Minibinder design against a putative RusA family protein from Selenomonadaceae

Target sequence (possibly one domain of the protein): MQEPFRFTIYGRPATKKNSSRCFGGRILPSKAYCDYESRFHRQLMDMRKIMEVPHYSCPVSITCHYWLDSKRSFPDLIGLEQATADIISDVYKTDKTLHKKVLKREWILSDDRIIKNWDGSRIVGIDKERPRVEVTIRPLEVTEDEIDPYILRQVEQKSRLF

Starting binder: DDDEDDEEDKENEKFLKALDKILRAIIKELQSIKKNSDDDNIKQGAQQMIDALPHAYYAVAETFREQKEERKKKKKKKKQ

All structures and outcomes here come from prediction, and none has been measured in an experiment.

Candidate 1. Gln47Asn/Asp51Leu alters the binder's second helix, where Gln47 grazes the target's Arg6 and Asp51 forms a salt bridge with it. Should the binder carry both edits, its affinity is predicted to fall. The variant has no dependable placement on the target. Leucine cannot pair with arginine's charge and asparagine has less reach than glutamine, so either edit could contribute. The starting design remains the incumbent.

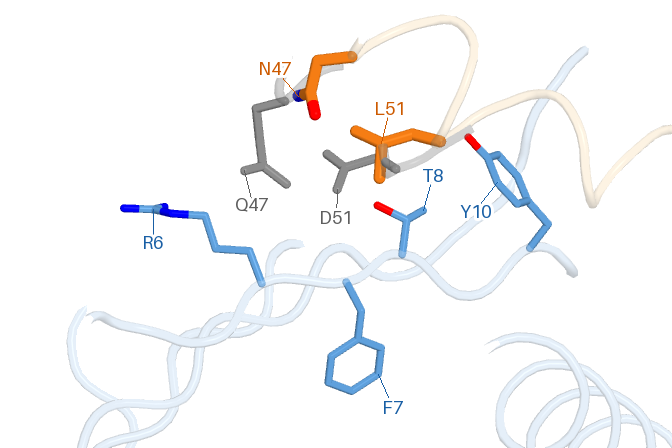
Gln47Asn/Asp51Leu near the target's Arg6, Phe7, Thr8 and Tyr10, with old side chains in gray, new ones in orange and target residues in blue. The close-ups each come from a single predicted structure, whose polar contacts are dashed; the discussion ignores those that don't recur across predictions.

Candidate 2. Tyr57Gly removes a second-helix side chain that lies against the target's Asp46 and Lys49 and hydrogen-bonds to the latter. Against the target, the variant is predicted to perform worse than the incumbent. Its position in the complex becomes uncertain, probably because glycine leaves nothing to cover this part of the target's helix. The edit is dropped.

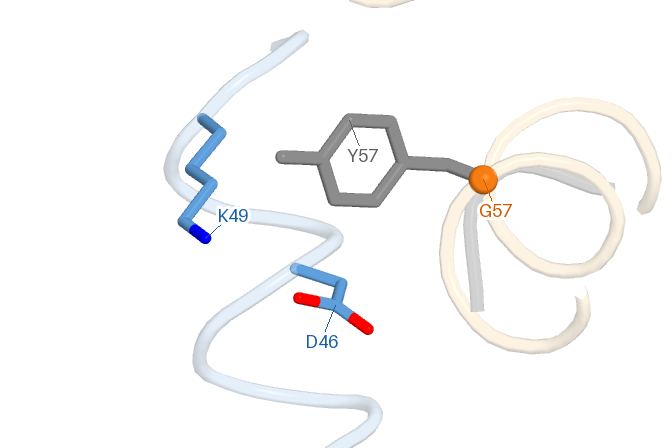
Tyr57Gly, laid onto the earlier design's pose, beside the target's Asp46 and Lys49.

Candidate 3. Ala46Ser adds a hydroxyl at a second-helix position that has no lasting contact with the target. The result is likely a binder on par with the incumbent. Serine makes no steady contact either, which may explain why the small change matters so little. Ala46 stays.

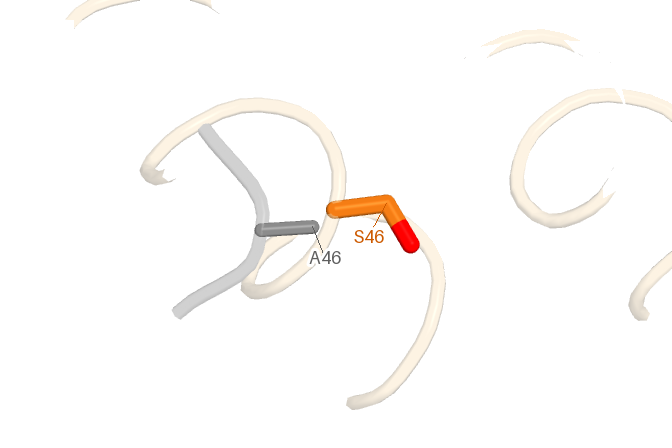
Ala46Ser, with no target residue close enough to draw.

Candidate 4. Ala56Gly takes a methyl group from the second helix, also at a position without regular target contact. The predicted verdict is greatly improved binding. Gly56 does not engage the target, but contacts shift elsewhere. The binder's Asp20 now meets the target's Lys49, Ile27 meets Met51 and His55 meets Arg130, while the binder's Tyr57 loses its hydrogen bond to Lys49. Glycine usually destabilizes a helix, but here it may let the binder settle differently against the target. This candidate becomes the incumbent.

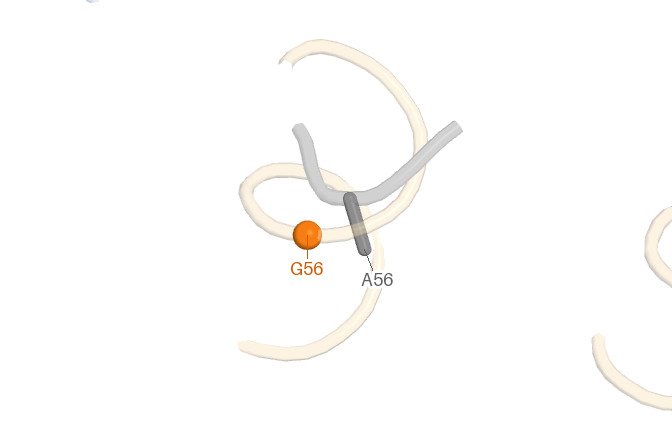
Ala56Gly, with no target residue within drawing range.

Candidate 5. Leu23Phe/Tyr57Thr changes a residue in each helix. Both touch the target's Ile50 in the incumbent, and Tyr57 also rests on the target's Asp46. Incorporating the pair is expected to reduce affinity sharply. No reliable complex emerges. Phenylalanine may fit poorly in leucine's space, and threonine is probably too short to replace a ring, but their effects cannot be separated. Neither edit is kept.

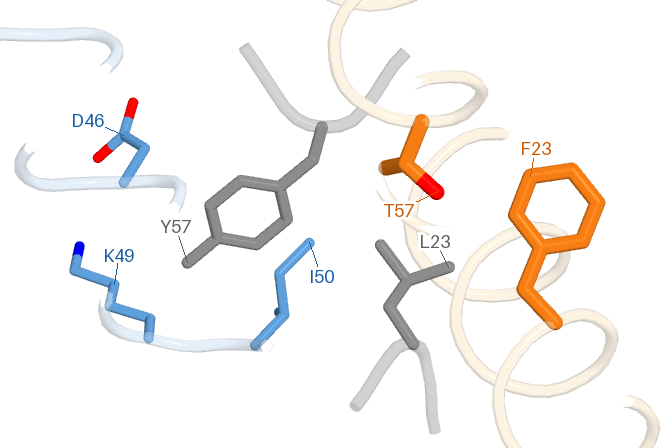
Leu23Phe/Tyr57Thr with the target's Asp46, Lys49 and Ile50.

Candidate 6. Tyr57Trp enlarges the binder's aromatic side chain lying over the target's Asp46 and Ile50. Should the binder carry it, predicted affinity drops steeply. The binding arrangement is no longer well defined. Since removing the ring and enlarging it both do harm, the site seems to need a particular shape more than bulk. Tyr57 is retained.

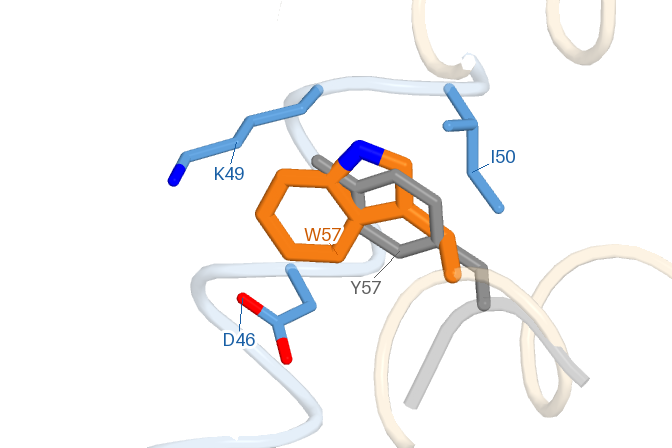
Tyr57Trp, laid onto the earlier design's pose, beside the target's Asp46, Lys49 and Ile50.

Candidate 7. Arg65Lys keeps a positive charge in the second helix. The binder's Arg65 forms a salt bridge with the target's Asp46 and lies against the target's Arg42, despite their like charges. The variant is predicted to perform far worse than the incumbent. It cannot be placed on the target with confidence. Arginine's flat guanidinium group can stack on another arginine while hydrogen-bonding to a carboxylate, a double role that lysine probably cannot fill. The incumbent stands.

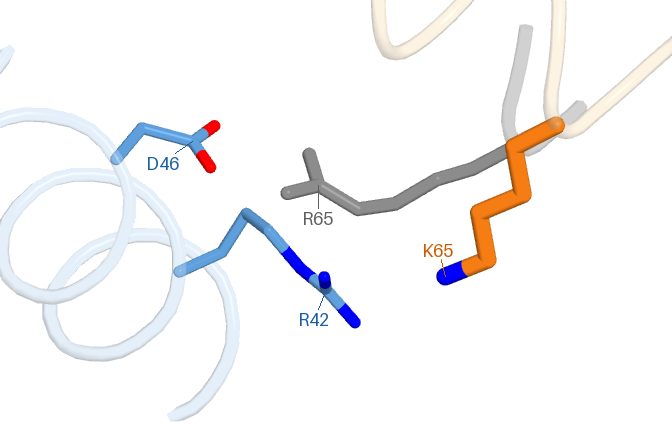
Arg65Lys next to the target's Arg42 and Asp46.

Candidate 8. Glu69Ala removes a negative charge farther along the second helix, where the glutamate has no persistent target contact. This is likely a better binder than the incumbent. Ala69 makes no lasting contact either, so the interface does not explain the gain, though alanine's preference for helices may help. The new incumbent carries Ala56Gly/Glu69Ala.

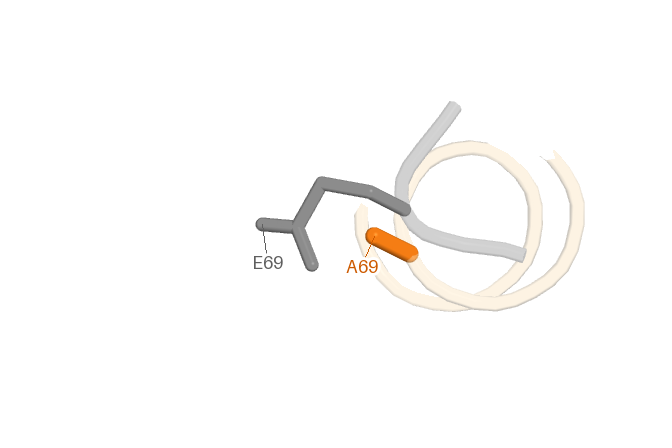
Glu69Ala, with no target residue near enough to show.

Candidate 9. Asp51Ser shortens and neutralizes a binder residue that now has both a salt bridge to the target's Arg6 and a backbone hydrogen bond with the target's Tyr10. The computed verdict is greatly reduced binding. No convincing binding mode remains. This single edit suggests that the incumbent relies on the carboxylate to hold it against the target's strand. Asp51 stays.

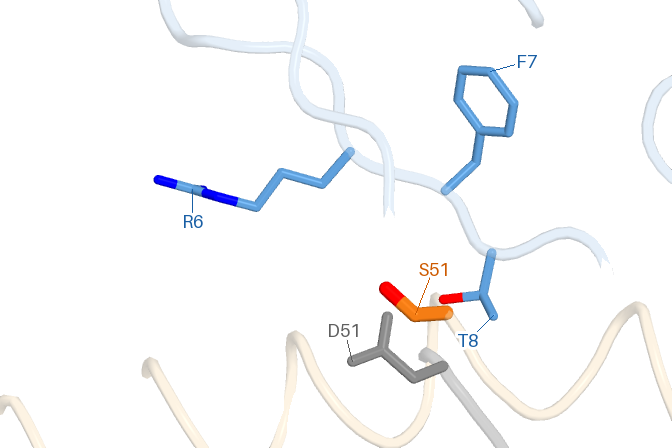
Asp51Ser near the target's Arg6, Phe7 and Thr8.

Candidate 10. Asp51Asn/Tyr57Asp replaces the binder's partner for the target's Arg6 and Tyr10, along with the ring covering the target's Asp46 and Ile50. Incorporating both is predicted to lower affinity greatly. The complex is left unresolved. Asparagine keeps aspartate's size without its charge, and the new Asp57 could repel the target's Asp46, so either edit might be responsible. Both are discarded.

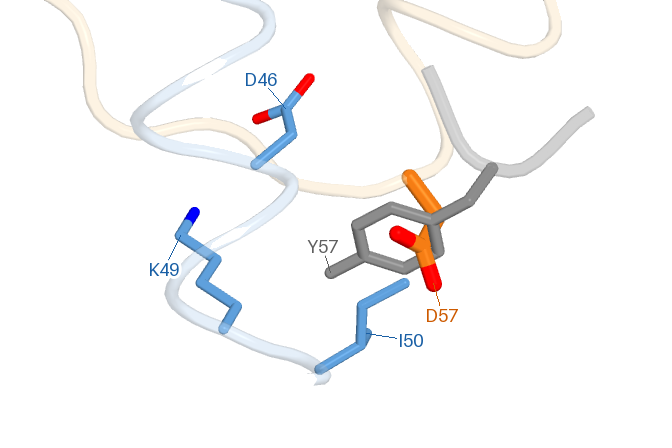
Tyr57Asp with the target's Asp46, Lys49 and Ile50.

Candidate 11. Leu23Ile swaps in an isomer where the binder's first helix presses on the target's Ile50. Should the binder carry this edit, its affinity is expected to fall a long way. The prediction yields no trustworthy placement. Isoleucine is similarly hydrophobic but branches closer to the backbone, so the contact probably depends on leucine's shape. The incumbent is unchanged.

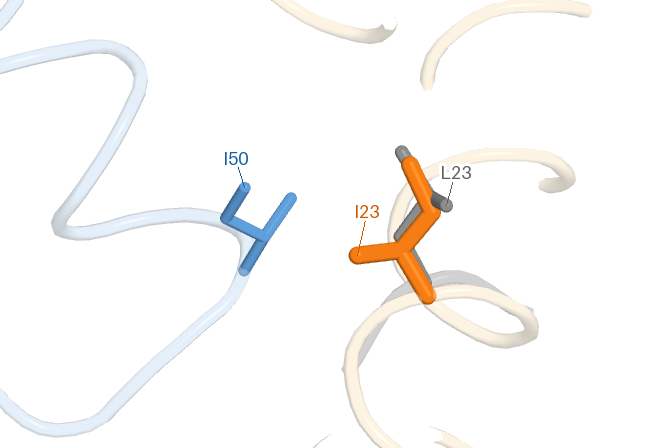
Leu23Ile beside the target's Ile50.

Candidate 12. Arg24Lys/Tyr57Phe makes a conservative change in each helix. The binder's Arg24 hydrogen-bonds to the backbone of the target's Arg48 and Lys49 and lies along Ile50 and Met51, while Tyr57 covers the target's Asp46 and Ile50. The variant is predicted to fare far worse than the incumbent. Where it would sit is unclear. Lysine may fail to span the backbone carbonyls as arginine does, and phenylalanine lacks tyrosine's hydroxyl, but neither edit is tested alone. Neither is carried forward.

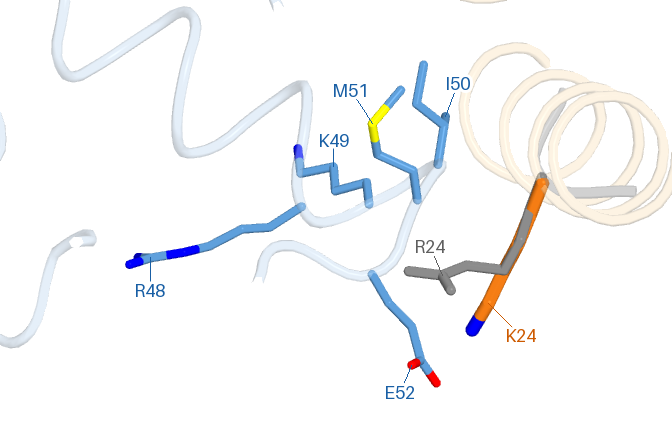
Arg24Lys with the target's Arg48, Lys49, Ile50, Met51 and Glu52.

Candidate 13. Asp20Glu lengthens an acidic first-helix side chain that touches the target's Lys49. It likely binds about as well as the incumbent. Glu20 keeps that contact and also reaches the target's Ile50, without evident benefit. The position appears to accept either acid, and Asp20 stays.

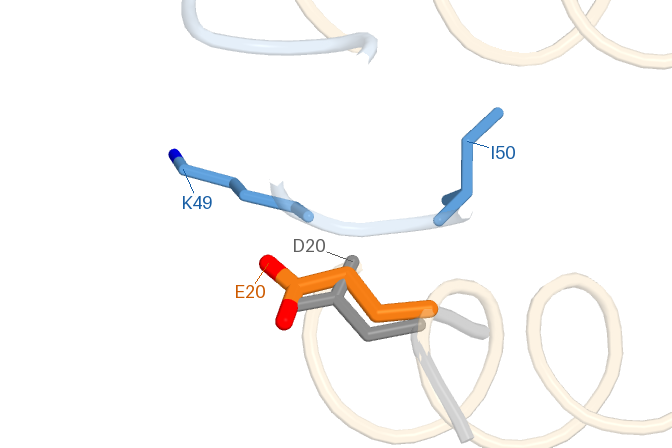
Asp20Glu beside the target's Lys49 and Ile50.

Candidate 14. Pro54Glu replaces a proline within the second helix that rests on the target's Ile50. The predicted verdict is essentially unchanged binding. Glu54 touches the target's Met51 instead, and the binder's Asp51 loses its backbone hydrogen bond with Tyr10. Any benefit from removing a helix-distorting proline may be offset by putting a charge on a nonpolar surface. The edit is not adopted.

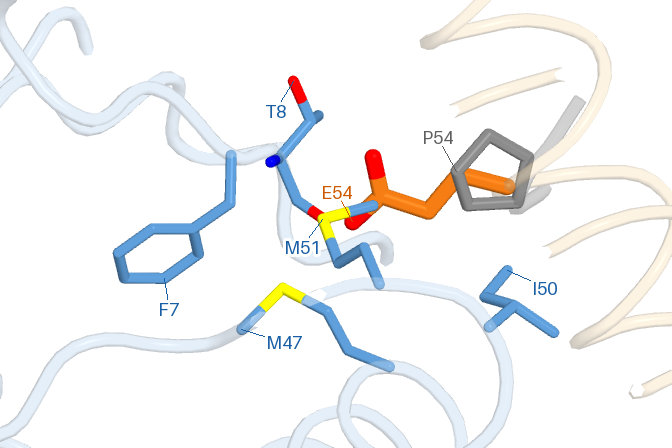
Pro54Glu among the target's Phe7, Thr8, Met47, Ile50 and Met51.

Candidate 15. Lys35Tyr/Pro54Val changes a first-helix lysine that only brushes the target's Glu3, together with the proline on the target's Ile50. Incorporating the pair is predicted to boost affinity greatly. Tyr35 lies against Glu3 and hydrogen-bonds to the backbone of the target's Pro4, while Val54 contacts the target's Met47 as well as Ile50. The binder's Tyr57 regains contact with Lys49, but Asp51 loses its links to Arg6 and Tyr10, and His55 leaves Arg130. A new hold on the target's N-terminal loop and a better nonpolar fit could each outweigh those losses, so the credit belongs to the pair. This candidate becomes the incumbent.

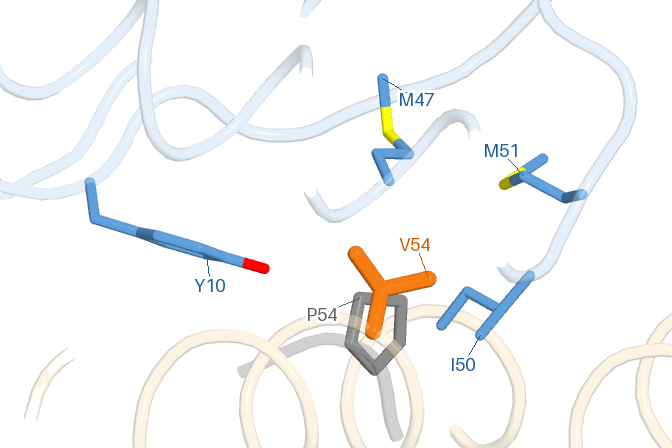
Pro54Val among the target's Tyr10, Met47, Ile50 and Met51.

The best design overall carries Lys35Tyr/Pro54Val/Ala56Gly/Glu69Ala. It has a confidently modelled interface and is predicted to bind far better than the start.

Final binder: DDDEDDEEDKENEKFLKALDKILRAIIKELQSIKYNSDDDNIKQGAQQMIDALVHGYYAVAETFREQKAERKKKKKKKKQ

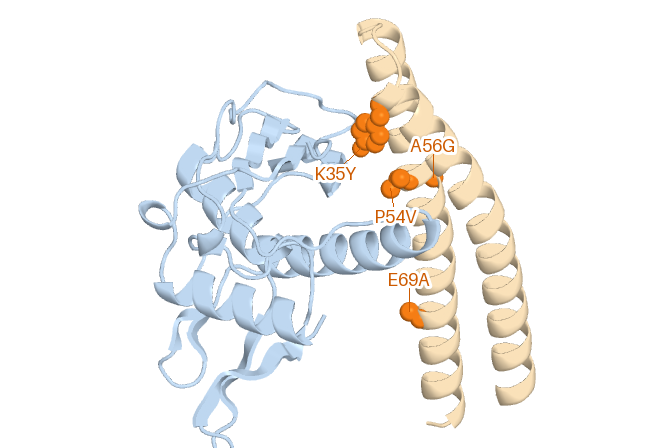
The whole final complex, with the target in pale blue, the binder in pale orange and side chains that differ from the start as orange spheres.

The predictions favor close-fitting cover over the target's Met47, Ile50 and Met51, supplied by the binder's Leu23, Ile27, Val54 and Tyr57. Leucine at 23 and tyrosine at 57 outperform every variant that replaces them. Around this core, they favor arginine at binder position 65 for the target's Arg42 and Asp46 and, less certainly, arginine at 24 for the backbone of Arg48 and Lys49 and the charge of Glu52. The best design also sets Glu62 and Tyr58 against the target's Arg42, His55 against Tyr10 and Gln47 against Arg6, although none of these is tested alone.

Tyr35, reaching the target's N-terminal loop, and Val54 are favored as a pair. Gly56 and Ala69 help without steady target contact of their own. Aspartate is the safest choice at binder position 51, since every variant lacking it fares worse, although its salt bridge is absent from the final model. The main thing to avoid is assuming that similar side chains are interchangeable at the core contacts: Leu23Ile, Tyr57Trp and Arg65Lys each bring a large predicted loss on their own.